Remodelling a Nanobody Against a Dioxygenase Beta Subunit

The starting design was a 118-residue nanobody modelled against the beta subunit of an aromatic-ring-hydroxylating dioxygenase. Every structure and outcome described here was computed rather than measured.

Target sequence: MSAHRNDAEFRRQVEDFLYLEASYLDRPDLDRWIELYTDDGTYWMPAVEDQEDPHNHLSLIYDDRVMMEIRRRNFVHPRAASKDYAVRCSHLIGNVRITEFDEATGNCTVTSNFHCAYWYWEEQTLFAGTYRHELVMTDEGLRIRHKRVDLINADAVHGAIIIYL

Starting nanobody: EVQLQESGGGLVQAGGSLRLSCAASGSISSDDFMGWYRQAPGKQREVVAVIEYDGIGYYVDSVKGRFTISRDNAKNTVYLQMNSLKPEDTAVYYCNVRSLYSGVFDEWGKGTLVTVSS

Computed backbone of the complex, before any changes:
């Protein structure tokens, strides 16, 4: 049972927010990207499609705000390389659906599909899958309480994923 | 496969101190982060402190100035020195190892109980 909010203005606001997030990841601008999260926000990329608990099994990534800061710091100073290679990304996000909406708070759950062309160290990789965003409405606009990234090949052997998707 | 074994938990009065240790069996690389998380009854597991291979530590605000994380890379062991303990610090404390790189390594210990009585 999927319920879409019928308010076209709110749907546009949600889409624009997802596009804003993608733009920060494409630059990349991790400082601004992290600020889209609530103080208790989390980012989760599970290792298997049906994983429901990030604490019982290995995840590709499961980060709170502290770990996001640590990965940001290490992003610009890679441990293995002294070269000035920049990560370059191009995200496409589509099939945006608001699946839950709390009328009292304005909070919502959003699902979408993504493709991310990812260029690093002279190699292009395509990441594809689905997002689930748990968004909260604040006085400053939408923020991310939880982002889940399900790769279509989550159970494959992955090389290093240097930046968030 | 890496296994994590915590030790050092127990019962202590408020204002007291405890030192937790966590030894890793198996290979830990310079790209791995070690840390401590805790879970109080009825609450979600939360980060306490994380330490990089080079010794830089990160702390949640509620423990800054009271807790110190350190590591001995030759022994693959991480420590948490907990001073000025408060009843709010009561929780099961879990050792964790995480990879800098996604999907390479993420392991949890079985936890050690810390109880701080008022």
């Amino acid at each position: 049972m999927s319920a879409h909010r019928n308010d076209a203005e709110f749907r546009r606001q949600v889409e624009d927010f997802l596009y804003l997030e993608a733009s920060y990841l494409d630059r990349p601008d991790l400082d601004r990207w992290i600020e889209l999260y609530t103080d208790d926000g989390t980012y989760w990329m599970p290792a298997v499609e049906d994983q429901e608990d990030p604490h019982n099994h290995l995840s590709l990534i499961y980060d709170d705000r502290v770990m996001m800061e640590i990965r940001r710091r290490n992003f610009v100073h890679p441990r293995a390389a002294s070269k000035d290679y920049a990560v370059r990304c191009s995200h496409l996000i589509g099939n945006v659906r608001i699946t839950e909406f709390d009328e009292a708070t304005g909070n919502c759950t959003v699902t979408s599909n993504f493709h991310c062309a990812y260029w690093y160290w002279e190699e292009q990789t395509l990441f594809a899958g689905t997002y689930r965003h748990e968004l909260v409405m604040t006085d400053e606009g939408l923020r991310i309480r939880h982002k889940r990234v399900d790769l279509i090949n989550a159970d494959a052997v992955h090389g290093a994923i240097i930046i968030y998707l | 496969e890496v296994q994590l074994q915590e030790s050092g938990g127990g019962l202590v009065q408020a204002g007291g101190s405890l030192r937790l240790s966590c030894a890793a069996s198996g290979s830990i690389s310079s790209d791995d982060f070690m840390g401590w998380y805790r879970q109080a009854p009825g609450k979600q597991r939360e980060v306490v402190a994380v330490i990089e291979y080079d010794g830089i530590g990160y702390y949640v605000d509620s423990v800054k100035g009271r807790f110190t994380i350190s590591r001995d890379n030759a022994k693959n062991t991480v420590y948490l020195q907990m001073n000025s303990l408060k009843p709010e610090d009561t929780a099961v404390y879990y050792c964790n190892v995480r990879s800098l790189y996604s999907g390479v390594f993420d392991e949890w210990g079985k936890g050690t109980l810390v109880t701080v009585s008022s």

Residues are numbered sequentially along each chain, not by an antibody scheme. The nanobody's Phe33, Val47, Val50, Glu52 and Tyr58 lay against a target helix, around Val66 and Ile70. Its CDR3 loop ran from that helix to the strand at target Leu60 and the loop at Ala160 to Ile162. Each candidate was made from, and compared with, the best design so far, called the template.

The first candidate was Arg98Tyr + Ser99Gly + Gly103Arg. Arg98 had formed a salt bridge with target Asp63, while positions 99 and 103 made backbone hydrogen bonds to target Arg71 and Leu60. It ranked worse, and no reliable pose emerged. Losing the salt bridge may have contributed, but the replacements could not be judged separately.

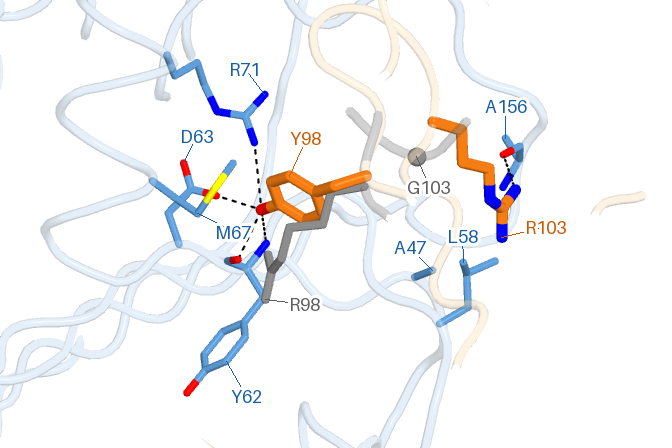
Arg98Tyr and Gly103Arg near target Tyr62, Asp63 and Arg71, with old side chains gray, new ones orange and target residues blue. Throughout, dashed lines are the polar contacts of just the one model drawn; the discussion ignores those that don't recur across predictions.

Gly103Phe was tried alone, at the glycine bonded to the backbone of target Leu60. It was predicted to be tolerated, with no clear gain. The ring packed among target Ile61, Arg71, Ile162, Ile163 and Tyr164, and the backbone now paired with target Ile161. Leu100 lost its hydrogen bond to target Arg71, so gains and losses may have cancelled.

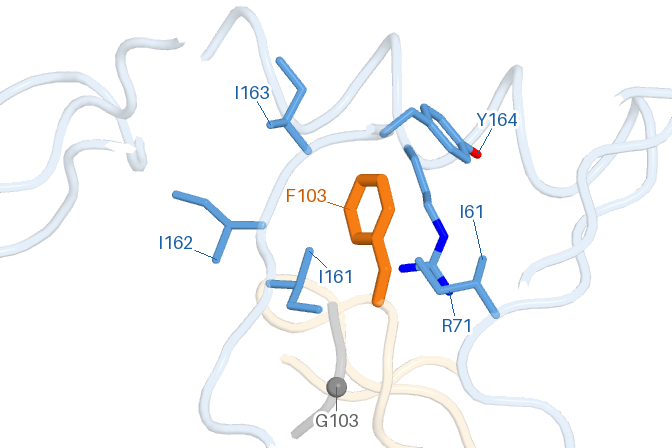
Gly103Phe with target Ile61, Arg71 and Ile161 to Tyr164, the old binder laid onto the new pose.

Gly103Met gave the same glycine a flexible nonpolar side chain. Predicted affinity was about unchanged, and the starting design remained the template. Methionine reached the same largely hydrophobic pocket as phenylalanine, and the Leu100 bond was again lost.

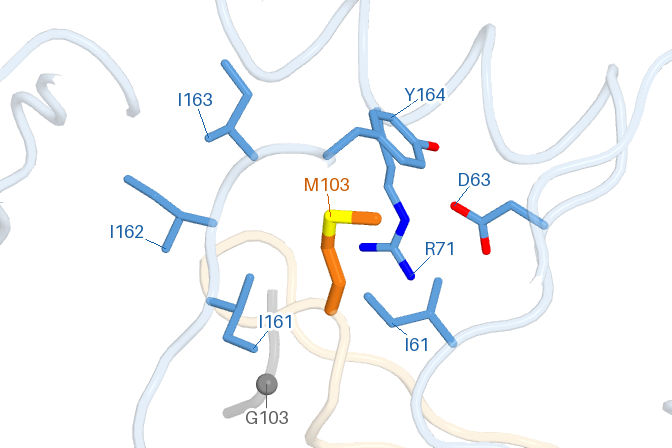
Gly103Met with target Ile61, Arg71 and Ile161 to Tyr164, the old binder laid onto the new pose.

Tyr58Ile + Arg98Phe + Leu100Thr altered the tyrosine on target Val66 and Ile70, the arginine paired with target Asp63, and the leucine against target Asn74. The combination was predicted to be damaging. Its pose was too uncertain to interpret, although, like the first candidate, it lacked the positive charge at 98.

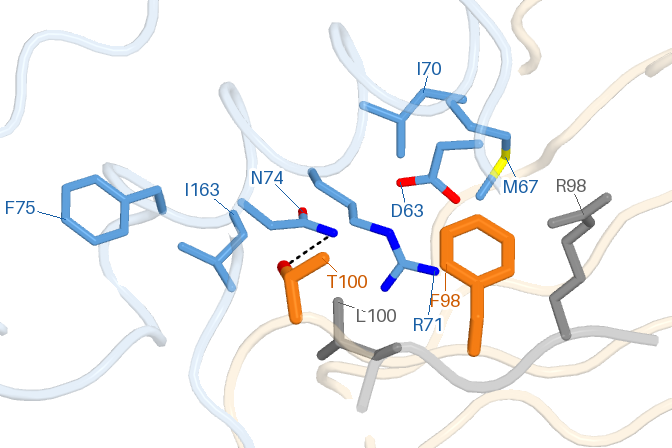
Arg98Phe and Leu100Thr near target Asp63, Met67, Arg71 and Asn74.

In Tyr101Ile + Ser102Asn + Asp106Ala, the tyrosine had touched target Ala160 and Ile162, the serine target Ile61 and Ile161, and the aspartate had only grazed target Leu58 and Ser59. This candidate ranked better and became the template. The new side chains made little contact, but Leu100 now packed against target Met67 and Arg71. The benefit may have come indirectly, from a resettled loop.

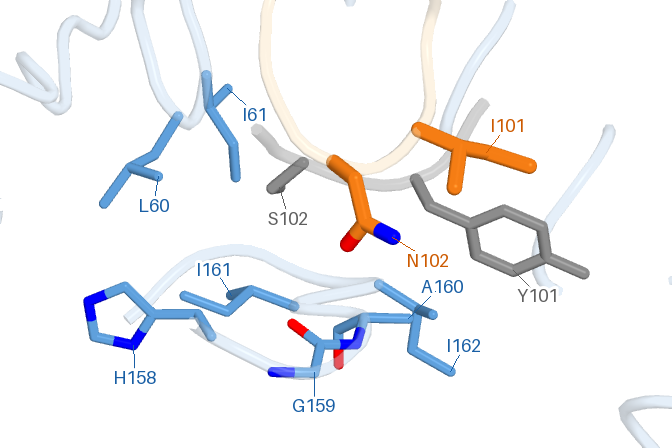
Tyr101Ile and Ser102Asn near target Leu60, Ile61 and His158 to Ile162.

Leu100Phe enlarged that leucine, which lay among target Met67, Ile70, Arg71 and Asn74. Predicted affinity was far lower, and the nanobody could no longer be placed with confidence. A rigid ring was probably too bulky for this space against the helix.

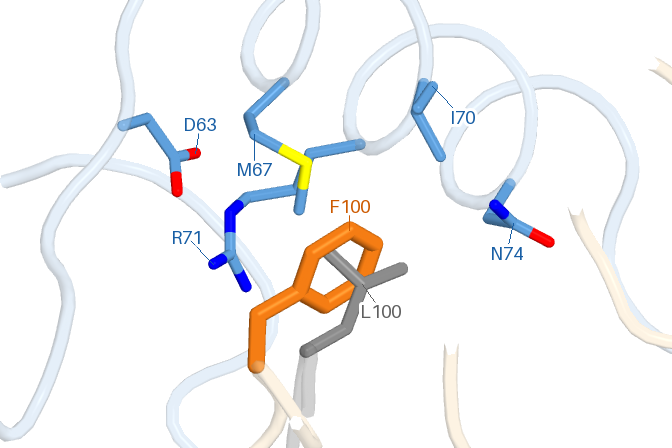
Leu100Phe with target Met67, Ile70, Arg71 and Asn74.

Phe33Val + Gly103Met changed the phenylalanine on target Ile70 and a glycine that now only brushed target Leu58 to Leu60. The pair was predicted to stabilize the complex greatly and was carried forward. The nanobody shifted: Val33 met target Met67, Glu52 hydrogen-bonded to target Asn74, and Met103 filled the hydrophobic pocket while pairing with the backbone of target Ile161. Methionine alone had been neutral in the starting design, so any benefit from it may have depended on the smaller residue at 33 or the earlier loop changes.

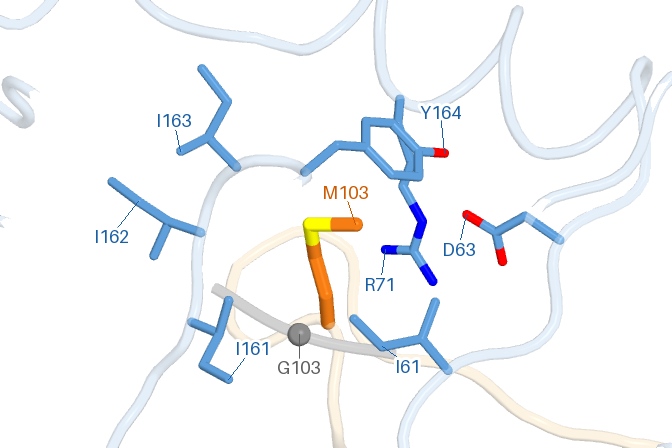
Gly103Met with target Ile61, Arg71 and Ile161 to Tyr164, the old binder laid onto the new pose.

Asp32Asn + Ala106Ser + Glu107Tyr involved residues with no steady hold on the target. Predicted affinity was higher, making this the new template. Ser106 formed a backbone hydrogen bond with target Ser59, Tyr107 packed on target Leu58, and Asn32 stayed free. Target Asp64 gained contact with Tyr37 and a salt bridge with Arg98. Both the added packing and the removal of negative charges could have helped on this partly acidic surface.

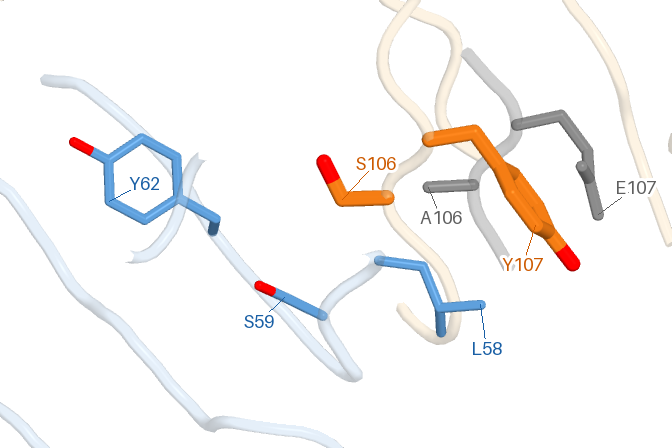
Ala106Ser and Glu107Tyr with target Leu58, Ser59 and Tyr62.

Asn102His replaced an asparagine that now touched target Ala160 and hydrogen-bonded to the backbone of target Ile161. It ranked about the same and was not adopted. Histidine kept the packing without the bond, suggesting that this bond mattered little.

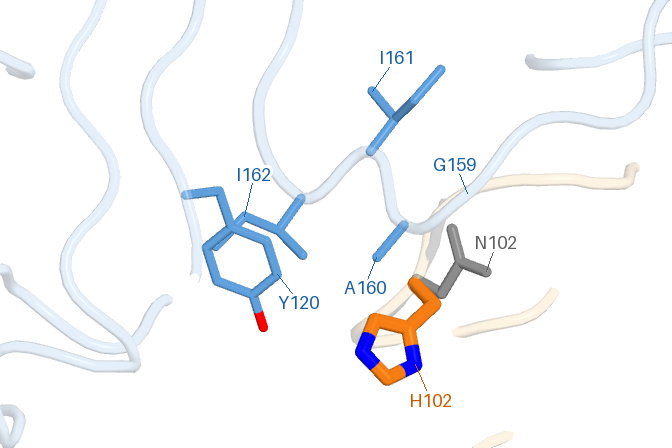
Asn102His beside target Tyr120 and Gly159 to Ile162.

Ser99Gly removed the side chain of a residue whose backbone bonded to target Arg71. The replacement was predicted to be advantageous and entered the template. The bond persisted, and the contacts did not explain the gain; glycine may have eased the turn of the loop. The same replacement had been in the first candidate, a reminder that a group's outcome need not apply to each member.

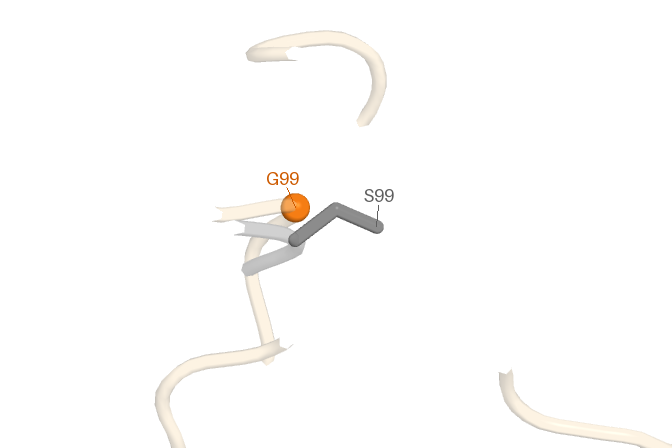
Ser99Gly, with no target residue close enough to be drawn.

Ile101Val + Phe105Tyr + Ser106Glu changed a loosely touching isoleucine, the phenylalanine on target Leu58 and Leu60, and the serine bonded to target Ser59. This set ranked worse. Local contacts survived, and Glu106 added packing on target Ser59 and Tyr62, but Tyr37 and Arg98 both lost target Asp64. The added negative charge was one plausible cause.

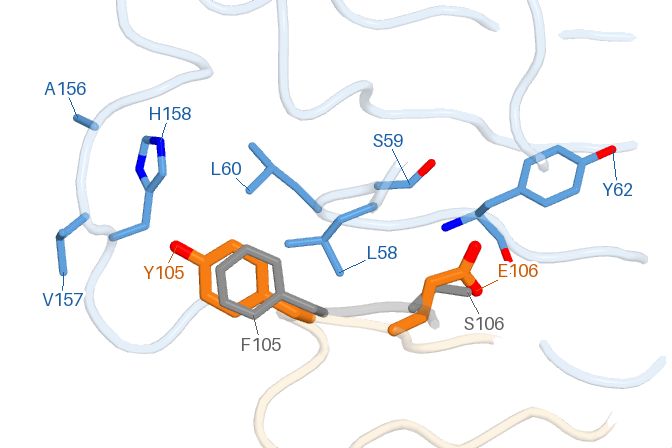
Phe105Tyr and Ser106Glu near target Leu58 to Leu60 and Tyr62.

Ile101Phe + Met103Gly enlarged the isoleucine skimming target Asn74, Ile161 and Ile162, and removed the methionine from the pocket. Predicted affinity fell. Phe101 reached target Asn74, Phe75, Ala80 and Ile162, but Gly103 made no steady contact and Asn102 lost its partners. The new surface packing apparently could not make up for an empty pocket.

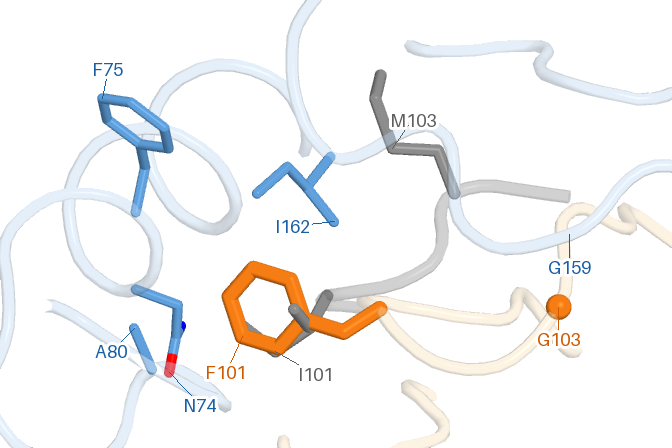
Ile101Phe and Met103Gly near target Asn74, Phe75, Ala80 and Ile162, the old binder laid onto the new pose.

Ile101Ala + Tyr107Gly shortened the same isoleucine and the tyrosine resting on target Leu58. It was predicted to destabilize the complex severely. Both new residues barely reached the target, while Val104 lost target Leu60 and Phe105 lost target Leu58 and Leu60. Tyr107 may have braced this stretch, although a role for Ile101 could not be excluded.

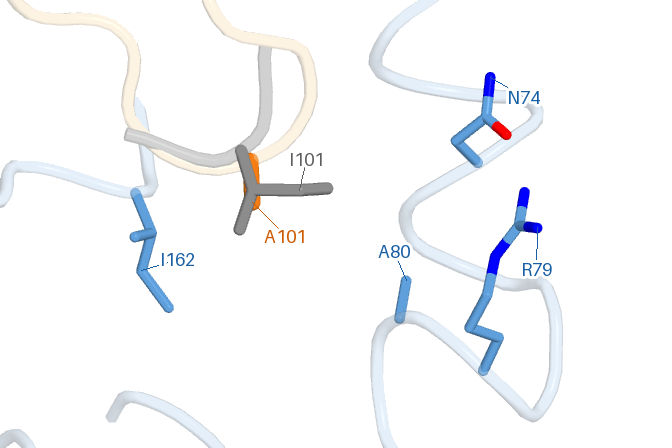
Ile101Ala near target Asn74, Arg79, Ala80 and Ile162.

In Tyr58Gln + Arg98Ser, the tyrosine had packed on target Ile70 and bonded to target Arg73. The arginine had bridged target Asp63 and Asp64 and bonded to the backbone of target Tyr62. The candidate ranked far worse. Gln58 kept only the packing, Ser98 lost the polar network, and Tyr37 and Val47 left target Asp64. Every candidate lacking Arg98 had fared worse, which pointed to its importance, though it was never replaced alone.

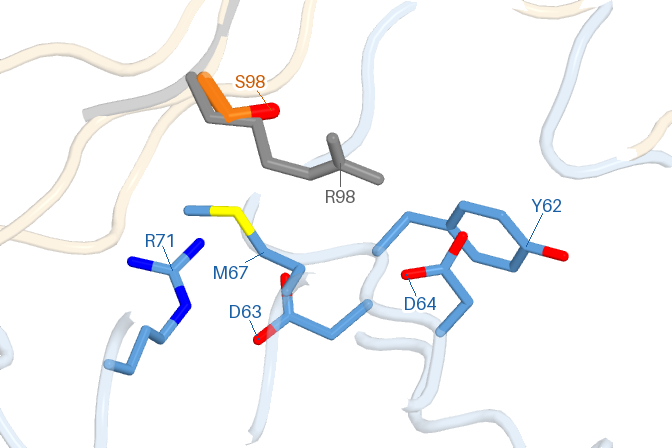
Arg98Ser with target Tyr62, Asp63, Asp64, Met67 and Arg71.

Ile101Phe + Asn102Thr + Met103Gly altered the lightly touching isoleucine, the asparagine against target Ala160 and Ile161, and the pocket methionine. It was predicted to be damaging. Phe101 packed on target Asn74 and Ile162, but Thr102 and Gly103 found no steady partners, and Phe105 left target Leu58 and Leu60. The vacant pocket was again a likely cost.

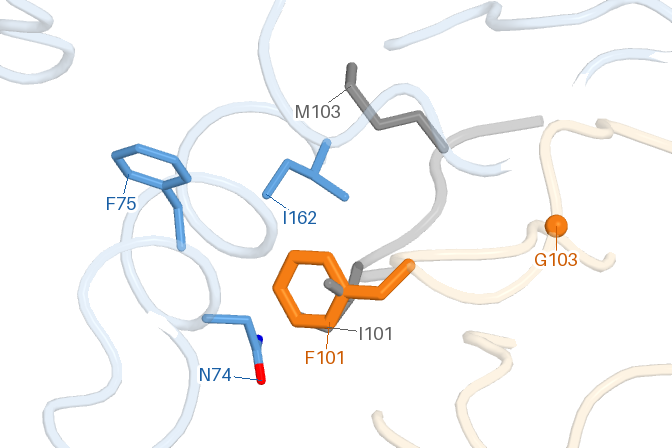
Ile101Phe and Met103Gly near target Asn74, Phe75 and Ile162, the old binder laid onto the new pose.

Ile56His + Met103Asp + Ser106Glu changed an isoleucine grazing target Arg73, the pocket methionine, and the serine bonded to target Ser59. Predicted affinity dropped sharply. His56 packed on target Arg73, but Asp103 stayed out of the pocket, probably because burying its charge was costly. Glu106 lost the backbone bond and, as in the earlier candidate containing it, Tyr37 and Arg98 lost target Asp64.

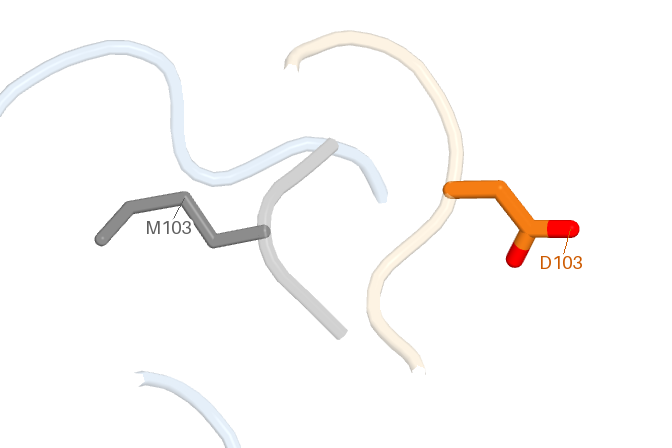
Met103Asp, the old binder laid onto the new pose, with no target residue close enough to be drawn.

The best design overall was the template completed by Ser99Gly. It carried Asp32Asn + Phe33Val + Ser99Gly + Tyr101Ile + Ser102Asn + Gly103Met + Asp106Ser + Glu107Tyr, ranked far better than the start, and had a confidently predicted interface.

Final nanobody: EVQLQESGGGLVQAGGSLRLSCAASGSISSDNVMGWYRQAPGKQREVVAVIEYDGIGYYVDSVKGRFTISRDNAKNTVYLQMNSLKPEDTAVYYCNVRGLINMVFSYWGKGTLVTVSS

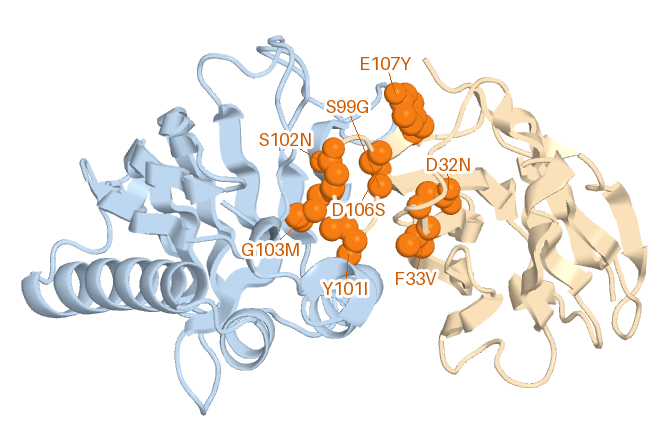
The final complex, with the target pale blue, the binder pale orange and side chains that differ from the start as orange spheres.

For this target, the predictions favored a binder with arginine at 98, facing target Asp63 and Asp64, and methionine at 103, filling the pocket lined by target Ile61, Arg71 and Ile161 to Tyr164. Along the target helix they favored glycine at 99 and leucine at 100, in designs that also had a compact valine at 33 and kept Glu52 and Tyr58 on target Ile70 and Arg73. Target Leu58 and Leu60 suited the hydrophobic side chains of Val104, Phe105 and Tyr107, with a small, neutral Ser106 pairing with the target strand. Position 102 accepted asparagine or histidine. The predictions argued against phenylalanine at 100 and, on the evidence of combined replacements, against losing Arg98, emptying the pocket, stripping the side chain from 107, or placing acidic residues at 103 or 106.